# Mutating an antibody Fv against a TnsA endonuclease N-terminal domain protein

The starting design is an antibody Fv that sits across strands and neighbouring loops of its target, a TnsA endonuclease N-terminal domain-containing protein from the Rhizobium/Agrobacterium group.

Target: MNPSNAEGHATRDAVRTDGGRFRPFGTVRCSNPPYFRSQLSRDLGCLLDVDDDVVAWSCRPYGMEAALRDIEWEGPPPDFMATYSNGREVYLHVTEDRVDPEVTEAAACRQLWHRFVQASEINAASHRLQNARDLLKYANYRTPLGDRIRLLAALEQEGSASVAECLSVFREIAPMAGLSSLILNRFVAVDLDAGLISPDTVVRVFGS

Starting design: VH: QVQLVQSGAEVKKPGSSVKVSCKASGYNFTSYGMHWVRQAPGQGLEWMGWIYPGNGYTQYNEKFKGRVTITADKSTSTAYMELSSLRSEDTAVYYCARLSPIISYWGQGTTVTVSS VL: DIQMTQSPSSLSASVGDRVTITCKASQNIDSFLAWYQQKPGKAPKSLISSAKILQSGVPSRFSGSGSGTDFTLTISSLQPEDFATYFCQQFYDTPYTFGQGTKVEIK

Predicted complex (target, then binder):
């Protein structure tokens, strides 16, 4: 994980080939060194990390080489491969708005799940995306066991609590870092879609 | 070459537990799911659950109602399946498998016999 | 859970016969179905993936067809080494599920 690259506020839609790669906000489920060829692919990485159905994902994955050779594909290789909780391993191409169905068809002929993820899909998740970016600033923090147990016990007793109430429970780590780490690591959950995380946001035990 | 090598046959009494090992070689153990499947004598195959060894994520077939625990030791590239509260109907061959839409690899199987 | 139903449960055939085994899924699984061969005392061996793609080293007498809910494994000319039990498996969603098997026996 490479958190030193706070330059994640780099310009939107910067060309990926301009002599640099886009830096992650942080990652928690990327299984290899993060690599993003565009701001859009970095944004999808953020969404993968907060997708409860995603177990792990990787950048520049191997596995589609034969399928792409079958159609003499001249475009980029897949950006990611995501492993889902239902066992699926899905190759993902991030694109602005172009979809080439022959790539997905070639993958299917080789028993691979593949899809394109368009900018419109990524940007439609606007609250979720901003919440993911905000949480992932804390991706490299680890909540001490004592704080975790204390928060989980409080939530089991009360059913739920506001973010503000949860922050008062932390004694061994800065509270927002502690809470964000527990959300990212699926000990507790908040609604990421309804609005931006705020002091009034409801926190529950994950999966309740 | 991908190989999955399992521990030897076991005879157990009802109510006890069994832990079967599956040592993987020939691929990056932490990057692929490891599945457990069993087969009772004269019966079909039954999926028990899987683990993603890289981060420890597990999913279990609800049918086993918390009796199964799947773990992995990354340092030895070994997956484990533990089945507790054994019953006579748990008599079966237990397989580890790397189940993939591209290629599936199976261990040789471990016979577990549960008898009183 | 996705139920996989095979038929027949067993059949008797002679060397050279054409053998057809069917597998039905309780819901659409697109083409995410595999066929396995299993001999006594051995682990299953992959024959066909994605409903119709032969695995490396599998003889061309084996073929698979179907999509959605209905799938067929065909052996065009049965050989002595083909007497075994055959299973379908869906890999569309967990829990992964298998057909109950079809035992192909010598007549």
């Amino acid at each position: 994980m490479n958190p030193s690259n706070a330059e994640g506020h780099a310009t939107r839609d910067a060309v990926r080939t301009d002599g640099g790669r886009f830096r992650p906000f942080g990652t928690v489920r990327c299984s290899n060194p993060p690599y993003f060829r565009s701001q859009l692919s970095r944004d999808l990485g953020c969404l993968l990390d907060v997708d409860d159905d995603v177990v792990a994902w990787s950048c520049r994955p191997y596995g589609m080489e034969a399928a792409l050779r079958d159609i003499e594909w001249e475009g980029p290789p897949p950006d990611f491969m995501a492993t889902y909780s239902n066992g699926r391993e899905v190759y993902l191409h991030v694109t602005e708005d172009r979809v080439d169905p022959e790539v997905t068809e070639a993958a299917a002929c080789r028993q691979l799940w593949h899809r394109f993820v368009q900018a419109s899909e990524i940007n439609a998740a606007s609250h979720r995306l901003q919440n993911a970016r905000d949480l992932l600033k804390y991706a490299n923090y680890r909540t001490p066991l004592g704080d975790r147990i204390r928060l989980l016990a409080a939530l089991e007793q009360e059913g739920s609590a506001s973010v503000a109430e949860c922050l008062s429970v932390f004694r061994e780590i800065a509270p927002m870092a502690g809470l964000s780490s527990l959300i990212l690591n699926r000990f507790v959950a908040v609604d990421l879609d309804a609005g931006l995380i705020s002091p009034d946001t409801v926190v529950r035990v994950f999966g309740s | 070459q991908v190989q999955l090598v399992q521990s030897g046959a076991e005879v157990k009494k009802p109510g006890s537990s069994v832990k079967v090992s599956c040592k993987a070689s020939g691929y990056n153990f932490t990057s692929y799911g490891m599945h457990w499947v069993r087969q009772a004598p004269g019966q079909g195959l039954e999926w028990m659950g899987w683990i993603y060894p890289g981060n420890g994520y597990t999913q279990y077939n609800e049918k086993f109602k918390g009796r199964v625990t799947i773990t992995a030791d990354k340092s030895t590239s070994t997956a484990y399946m533990e089945l507790s509260s054994l019953r006579s109907e748990d008599t079966a061959v237990y397989y580890c498998a790397r189940l993939s839409p591209i290629i599936s690899y199976w261990g040789q199987g471990t016979t577990v016999t549960v008898s009183s | 859970d996705i139920q996989m139903t095979q038929s027949p449960s067993s059949l008797s055939a002679s060397v050279g016969d054409r053998v057809t085994i069917t597998c039905k899924a309780s819901q659409n699984i697109d083409s995410f179905l595999a066929w396995y061969q299993q001999k006594p005392g051995k682990a299953p061996k992959s024959l066909i993936s994605s409903a119709k793609i032969l695995q490396s080293g599998v003889p061309s007498r084996f073929s698979g067809s179907g999509s959605g809910t209905d799938f067929t494994l065909t052996i065009s000319s049965l050989q002595p080494e083909d007497f075994a039990t055959y299973f379908c498996q869906q890999f569309y969603d967990t829990p992964y599920t298998f057909g109950q098997g079809t035992k192909v026996e010598i007549k």

Numbering is sequential along each chain. In CDR-H2, heavy Trp50, Tyr52 and Tyr57 cover a patch around target Val55, Thr83 and Ser85. CDR-L3 follows target Asn86 to Arg88, while other loops reach target Gln111 to Trp113. Structures and outcomes alike are computed: a prediction, not an assay, decides how each variant fares.

## 1. Light Ser49Arg + light Asp93Lys

Light Ser49 is a framework residue with no steady target contact, and light Asp93 in CDR-L3 hydrogen-bonds to target Asn86. Judged against the starting design, the pair confers greatly diminished predicted binding.

The Fv can no longer be placed reliably. Losing the hydrogen bond or adding positive charge could be responsible, but the two mutations cannot be separated.

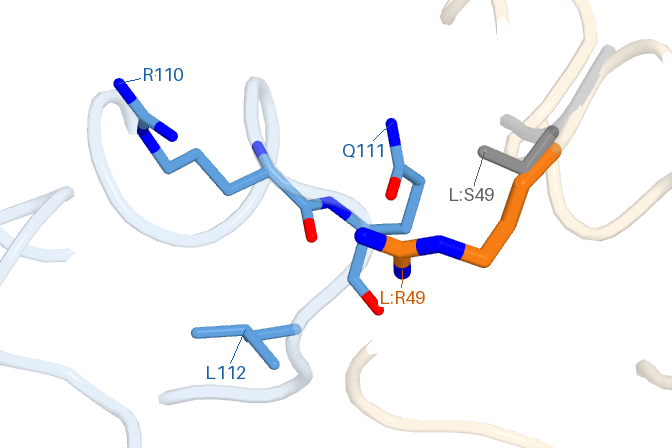
Light Ser49Arg laid onto the earlier pose near target Arg110, Gln111 and Leu112, with the old side chain gray, the new one orange and the target blue. These views use one predicted model apiece and draw its polar contacts as dashes; only those that persist from model to model count as bonds in the text.

## 2. Heavy Tyr57Thr

Heavy Tyr57 in CDR-H2 rests against target Val55 and Ser85. The modeled complex suggests that threonine loosens binding sharply.

No dependable pose emerges. Threonine keeps a hydroxyl but is probably too short to cover the surface under the ring.

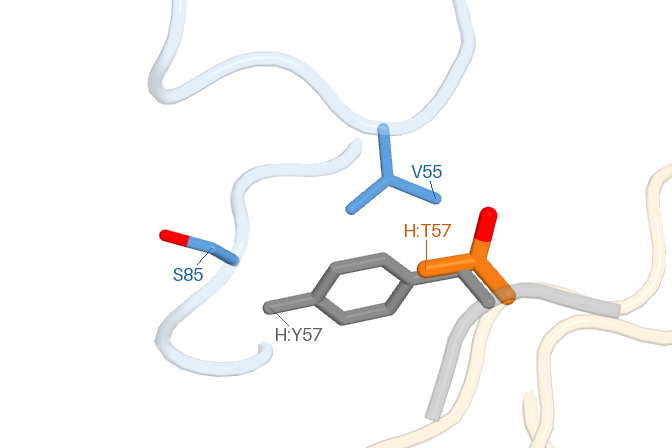
Heavy Tyr57Thr beside target Val55 and Ser85.

## 3. Heavy Ile102Gln

Heavy Ile102 in CDR-H3 leans on target Leu112. Once it becomes glutamine, the binder is expected to grip the target more tightly, and this variant becomes the running best.

Glutamine only grazes target Gln111 and Leu112, so the contacts do not explain the gain. A polar residue may simply suit this loop better.

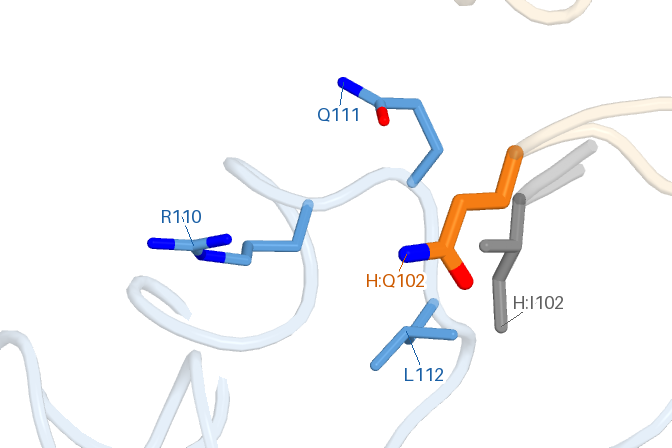
Heavy Ile102Gln near target Arg110, Gln111 and Leu112.

## 4. Heavy Tyr57Asn

Here asparagine replaces the ring lying on target Val55 and Ser85. Predicted binding is severely diminished, so tyrosine stays.

Again there is no trustworthy pose. Two small polar replacements behaving alike suggest that the ring's reach and broad face matter.

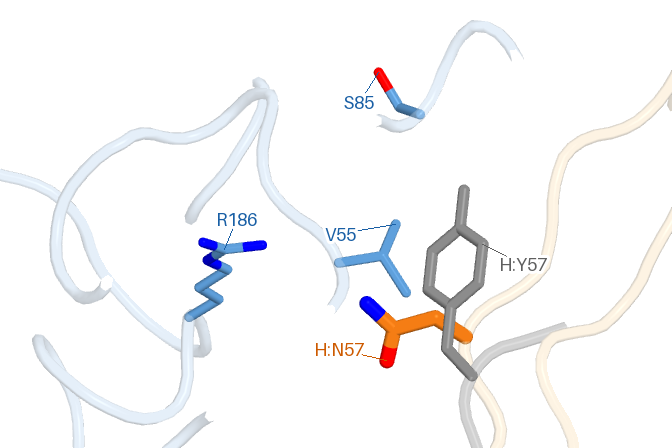
Heavy Tyr57Asn with target Val55, Ser85 and Arg186.

## 5. Heavy Tyr52Lys

Heavy Tyr52 in CDR-H2 covers target Val55, Ala56 and Thr83. The lysine variant is predicted to leave the binder far less able to bind.

The pose becomes uncertain. Plausibly, a charged amine is costly to bury against this largely nonpolar strand surface.

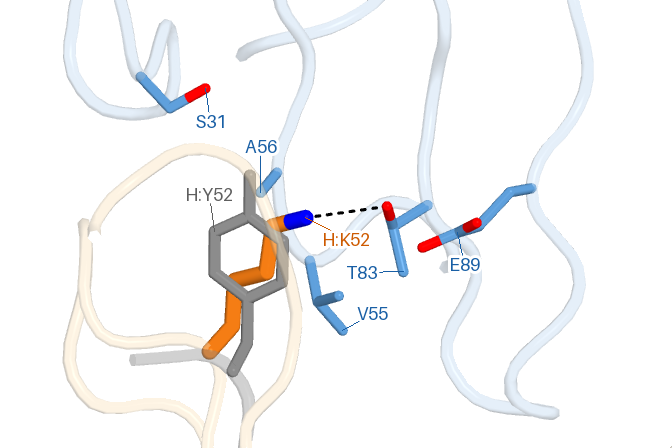
Heavy Tyr52Lys among target Ser31, Val55, Ala56, Thr83 and Glu89.

## 6. Heavy Ser31Asp + light Thr94Ser

Heavy Ser31 in CDR-H1 just brushes target Glu89, and light Thr94 in CDR-L3 sits against target Asn86. With both mutations, the complex is expected to be much less stable, and neither is kept.

Heavy Asp31 skims target Ser31 and Glu89. Light Ser94 still meets target Asn86 and adds a backbone-to-backbone hydrogen bond, while light Tyr92 and Tyr96 gain contacts with target Trp113 and Gly87, respectively. Repulsion from target Glu89 or the loss of threonine's methyl could outweigh these additions.

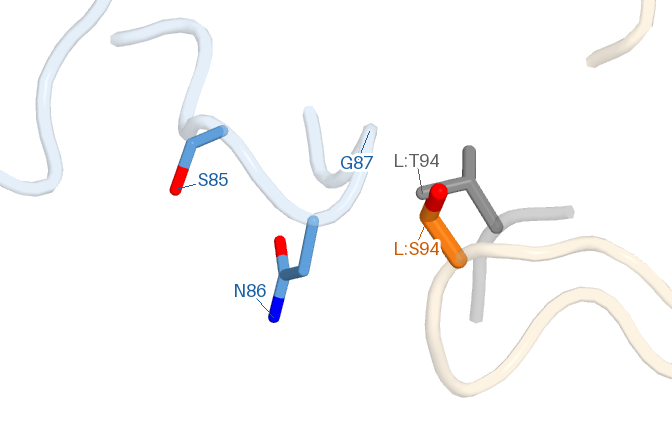
Light Thr94Ser beside target Ser85, Asn86 and Gly87.

## 7. Light Ile53Leu

Light Ile53 in CDR-L2 contacts target Gln111. Judged against the running best, leucine confers improved predicted binding, and it is carried forward with heavy Gln102.

Leucine keeps that contact, and heavy Gln102 now forms a backbone-to-backbone hydrogen bond with target Gln111. Moving the side-chain branch outward may let the neighbouring loops settle closer.

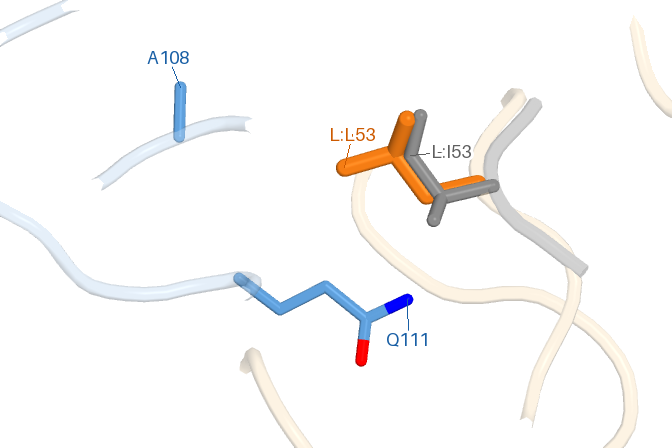
Light Ile53Leu near target Ala108 and Gln111, with the old binder laid onto the new pose.

## 8. Light Thr94Ser

The threonine against target Asn86 now changes alone. The modeled complex suggests that serine loosens binding greatly versus the running best, so this mutation is harmful even without heavy Ser31Asp.

The backbone bond to target Asn86 and the light Tyr92 and Tyr96 contacts reappear, and light Ser50 reaches target Gln111. However, heavy Tyr32, Trp50 and Pro101 lose target Glu89, Val55 and Trp113, respectively. Threonine's methyl may help hold an orientation that engages both chains.

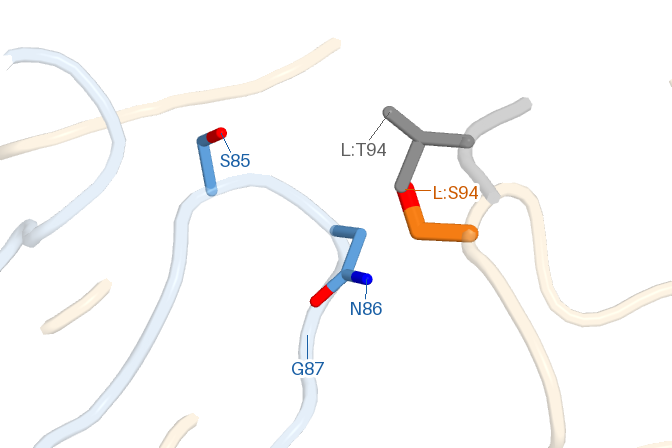
Light Thr94Ser with target Ser85, Asn86 and Gly87.

## 9. Heavy Tyr32Leu + heavy Gln102Ser

Heavy Tyr32 in CDR-H1 lies against target Glu89. Heavy Gln102 touches target Gln111 and Leu112, besides making its backbone bond. Once both mutations are made, the binder is predicted to grip more tightly, and the pair joins the running best.

Heavy Leu32 still contacts target Glu89, which gains a hydrogen bond from the heavy Gly33 backbone and a salt bridge with heavy Arg98. Heavy Ser102 touches target Gln111 and bonds to its backbone, while light Leu53 leaves that residue. Smaller side chains may give the glutamate access to its new partners, though neither mutation can take the credit alone.

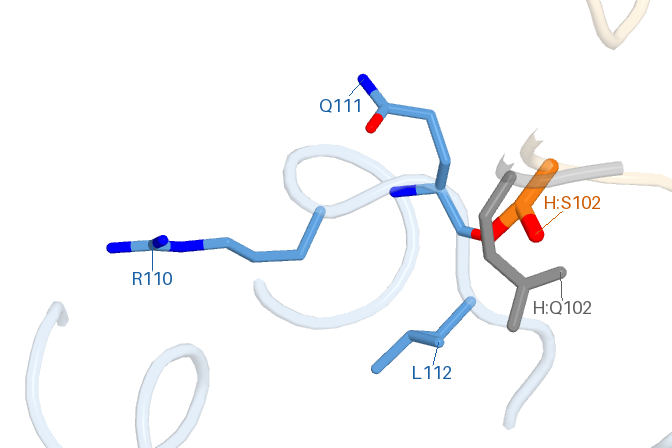
Heavy Gln102Ser near target Arg110, Gln111 and Leu112.

## 10. Heavy Leu32Ile

Here the leucine against target Glu89 is swapped for its isomer. Computed binding is diminished, and leucine stays.

Isoleucine hardly reaches the glutamate, and the heavy Arg98 salt bridge disappears. Branching next to the backbone probably fits this spot less well.

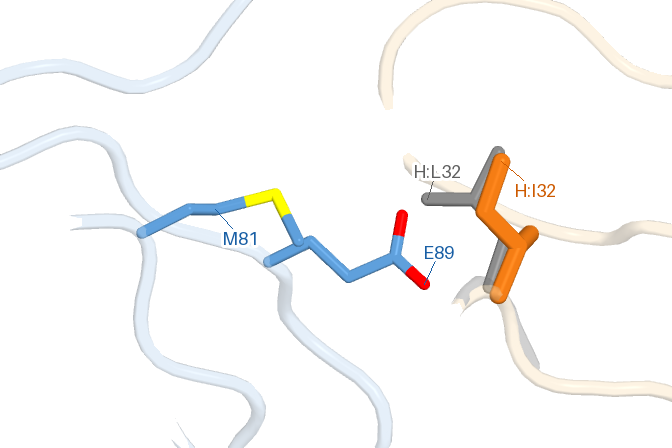
Heavy Leu32Ile beside target Met81 and Glu89.

## 11. Heavy Tyr52Leu

Heavy Tyr52 still spans target Val55, Ala56 and Thr83. The leucine variant is predicted to leave the binder about as able to bind, and the running best keeps tyrosine.

Leucine retains only target Thr83, and heavy Trp50 loses target Val55. Together with the lysine result, this suggests that uncharged, hydrophobic bulk matters more here than aromaticity.

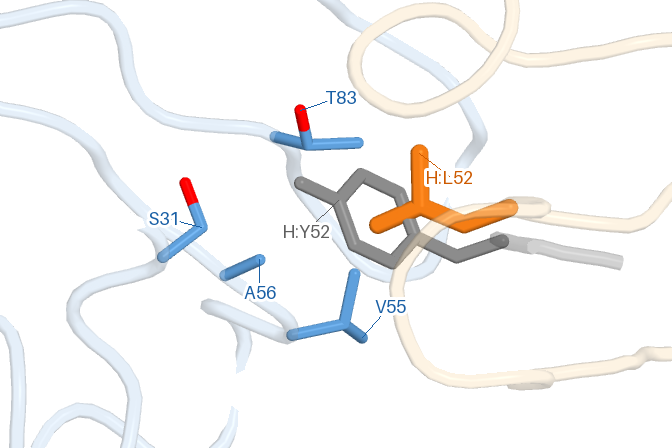
Heavy Tyr52Leu among target Ser31, Val55, Ala56 and Thr83.

## 12. Light Thr94Ala

Light Thr94 remains against target Asn86. Assuming the binder acquires alanine here, the modeled complex will be far less stable.

Alanine makes the same backbone bond as serine. Contacts appear elsewhere, including hydrogen bonds from heavy Tyr52 to target Ser31 and from light Asp93 to target Asn86. Yet heavy Leu32 loses target Glu89, and light Phe32 loses target Arg88. Both replacements lack threonine's branched shape, which seems to steady the wider interface.

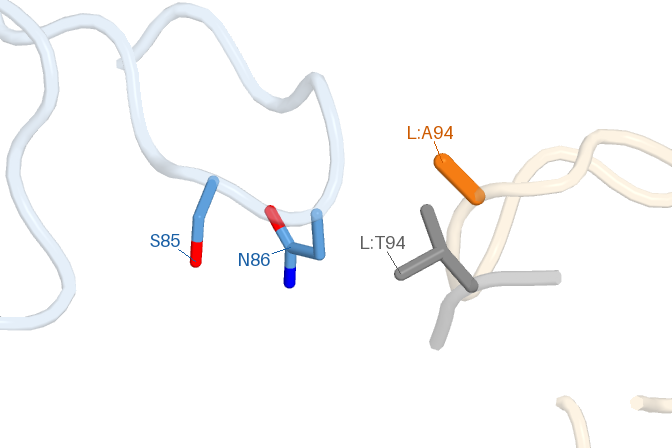
Light Thr94Ala beside target Ser85 and Asn86.

## 13. Heavy Ile103Thr + light Tyr96Arg

Heavy Ile103 in CDR-H3 has no lasting target contact. Light Tyr96 in CDR-L3 lies against target Asn86 and hydrogen-bonds to its backbone. Judged against the running best, the pair confers diminished predicted binding and is dropped.

Arginine keeps the bond but not the packing, heavy Thr103 remains out of steady contact, and heavy Leu32 loses target Glu89. The missing ring is a plausible cause, although an indirect effect through CDR-H3 is also possible.

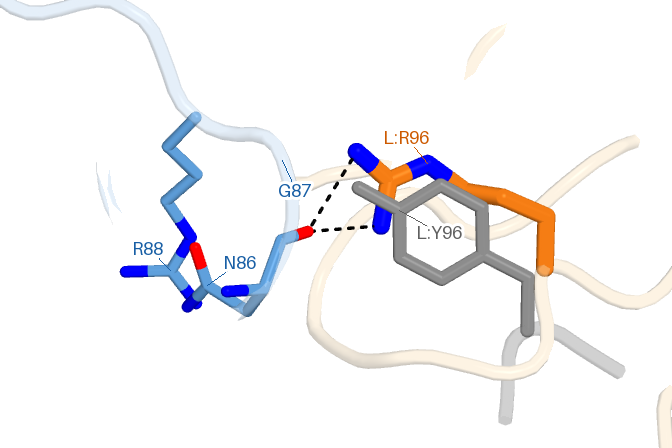
Light Tyr96Arg near target Asn86, Gly87 and Arg88.

## 14. Heavy Trp50Leu + light Phe32Glu

Heavy Trp50 spans target Val55, Thr83, Ser85 and Gly87, while light Phe32 in CDR-L1 meets target Arg88 and Trp113. The modeled complex suggests that these mutations loosen binding drastically, so neither is kept.

No reliable pose remains. Removing two aromatic faces probably costs too much packing, but their separate shares are unknown.

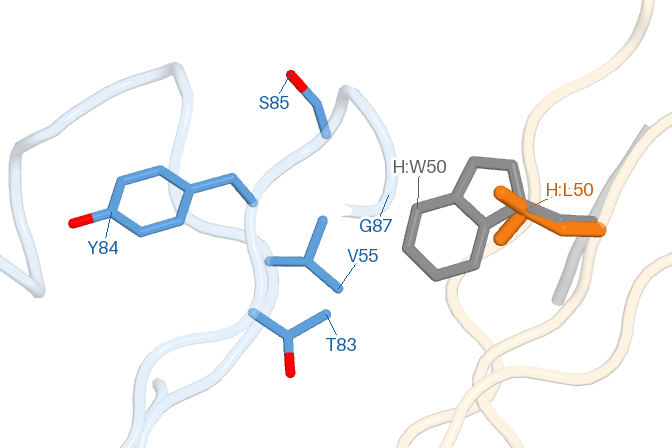
Heavy Trp50Leu laid onto the earlier pose, with target Val55, Thr83, Tyr84, Ser85 and Gly87.

## The final design and what the target wants

The overall best is variant 9, whose interface is confidently modeled and whose predicted binding is far better than the starting design's. It differs from the start by heavy Tyr32Leu + heavy Ile102Ser + light Ile53Leu.

Final design: VH: QVQLVQSGAEVKKPGSSVKVSCKASGYNFTSLGMHWVRQAPGQGLEWMGWIYPGNGYTQYNEKFKGRVTITADKSTSTAYMELSSLRSEDTAVYYCARLSPSISYWGQGTTVTVSS VL: DIQMTQSPSSLSASVGDRVTITCKASQNIDSFLAWYQQKPGKAPKSLISSAKLLQSGVPSRFSGSGSGTDFTLTISSLQPEDFATYFCQQFYDTPYTFGQGTKVEIK

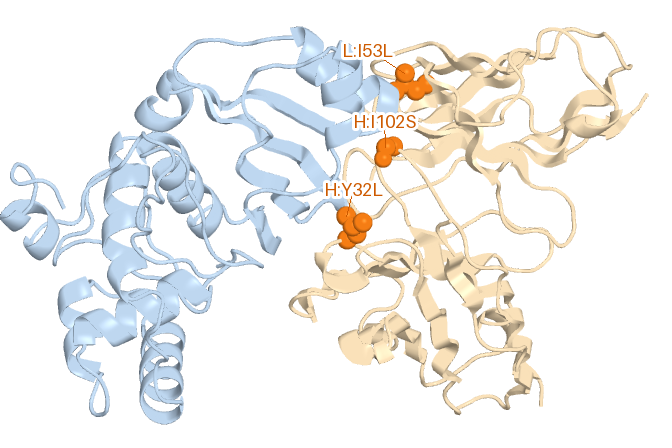
The final complex, with the target pale blue, the binder pale orange and side chains that differ from the start as orange spheres.

The predictions favor broad, uncharged side chains over the target Val55 and Thr83 patch: tyrosine at heavy 57, tyrosine or leucine at heavy 52, and probably tryptophan at heavy 50. Along target Asn86 to Arg88, they favor threonine at light 94 and, on evidence from paired mutations only, aromatics at light 32 and 96.

Target Glu89 appears best served by heavy Leu32, the heavy Gly33 backbone and heavy Arg98 together. Near target Gln111 and Ala108, the preference is for a polar residue at heavy 102 and leucine at light 53.

The predictions argue against small polar residues at heavy 57, lysine at heavy 52, isoleucine at heavy 32 and trimming light Thr94, even when that adds a local hydrogen bond.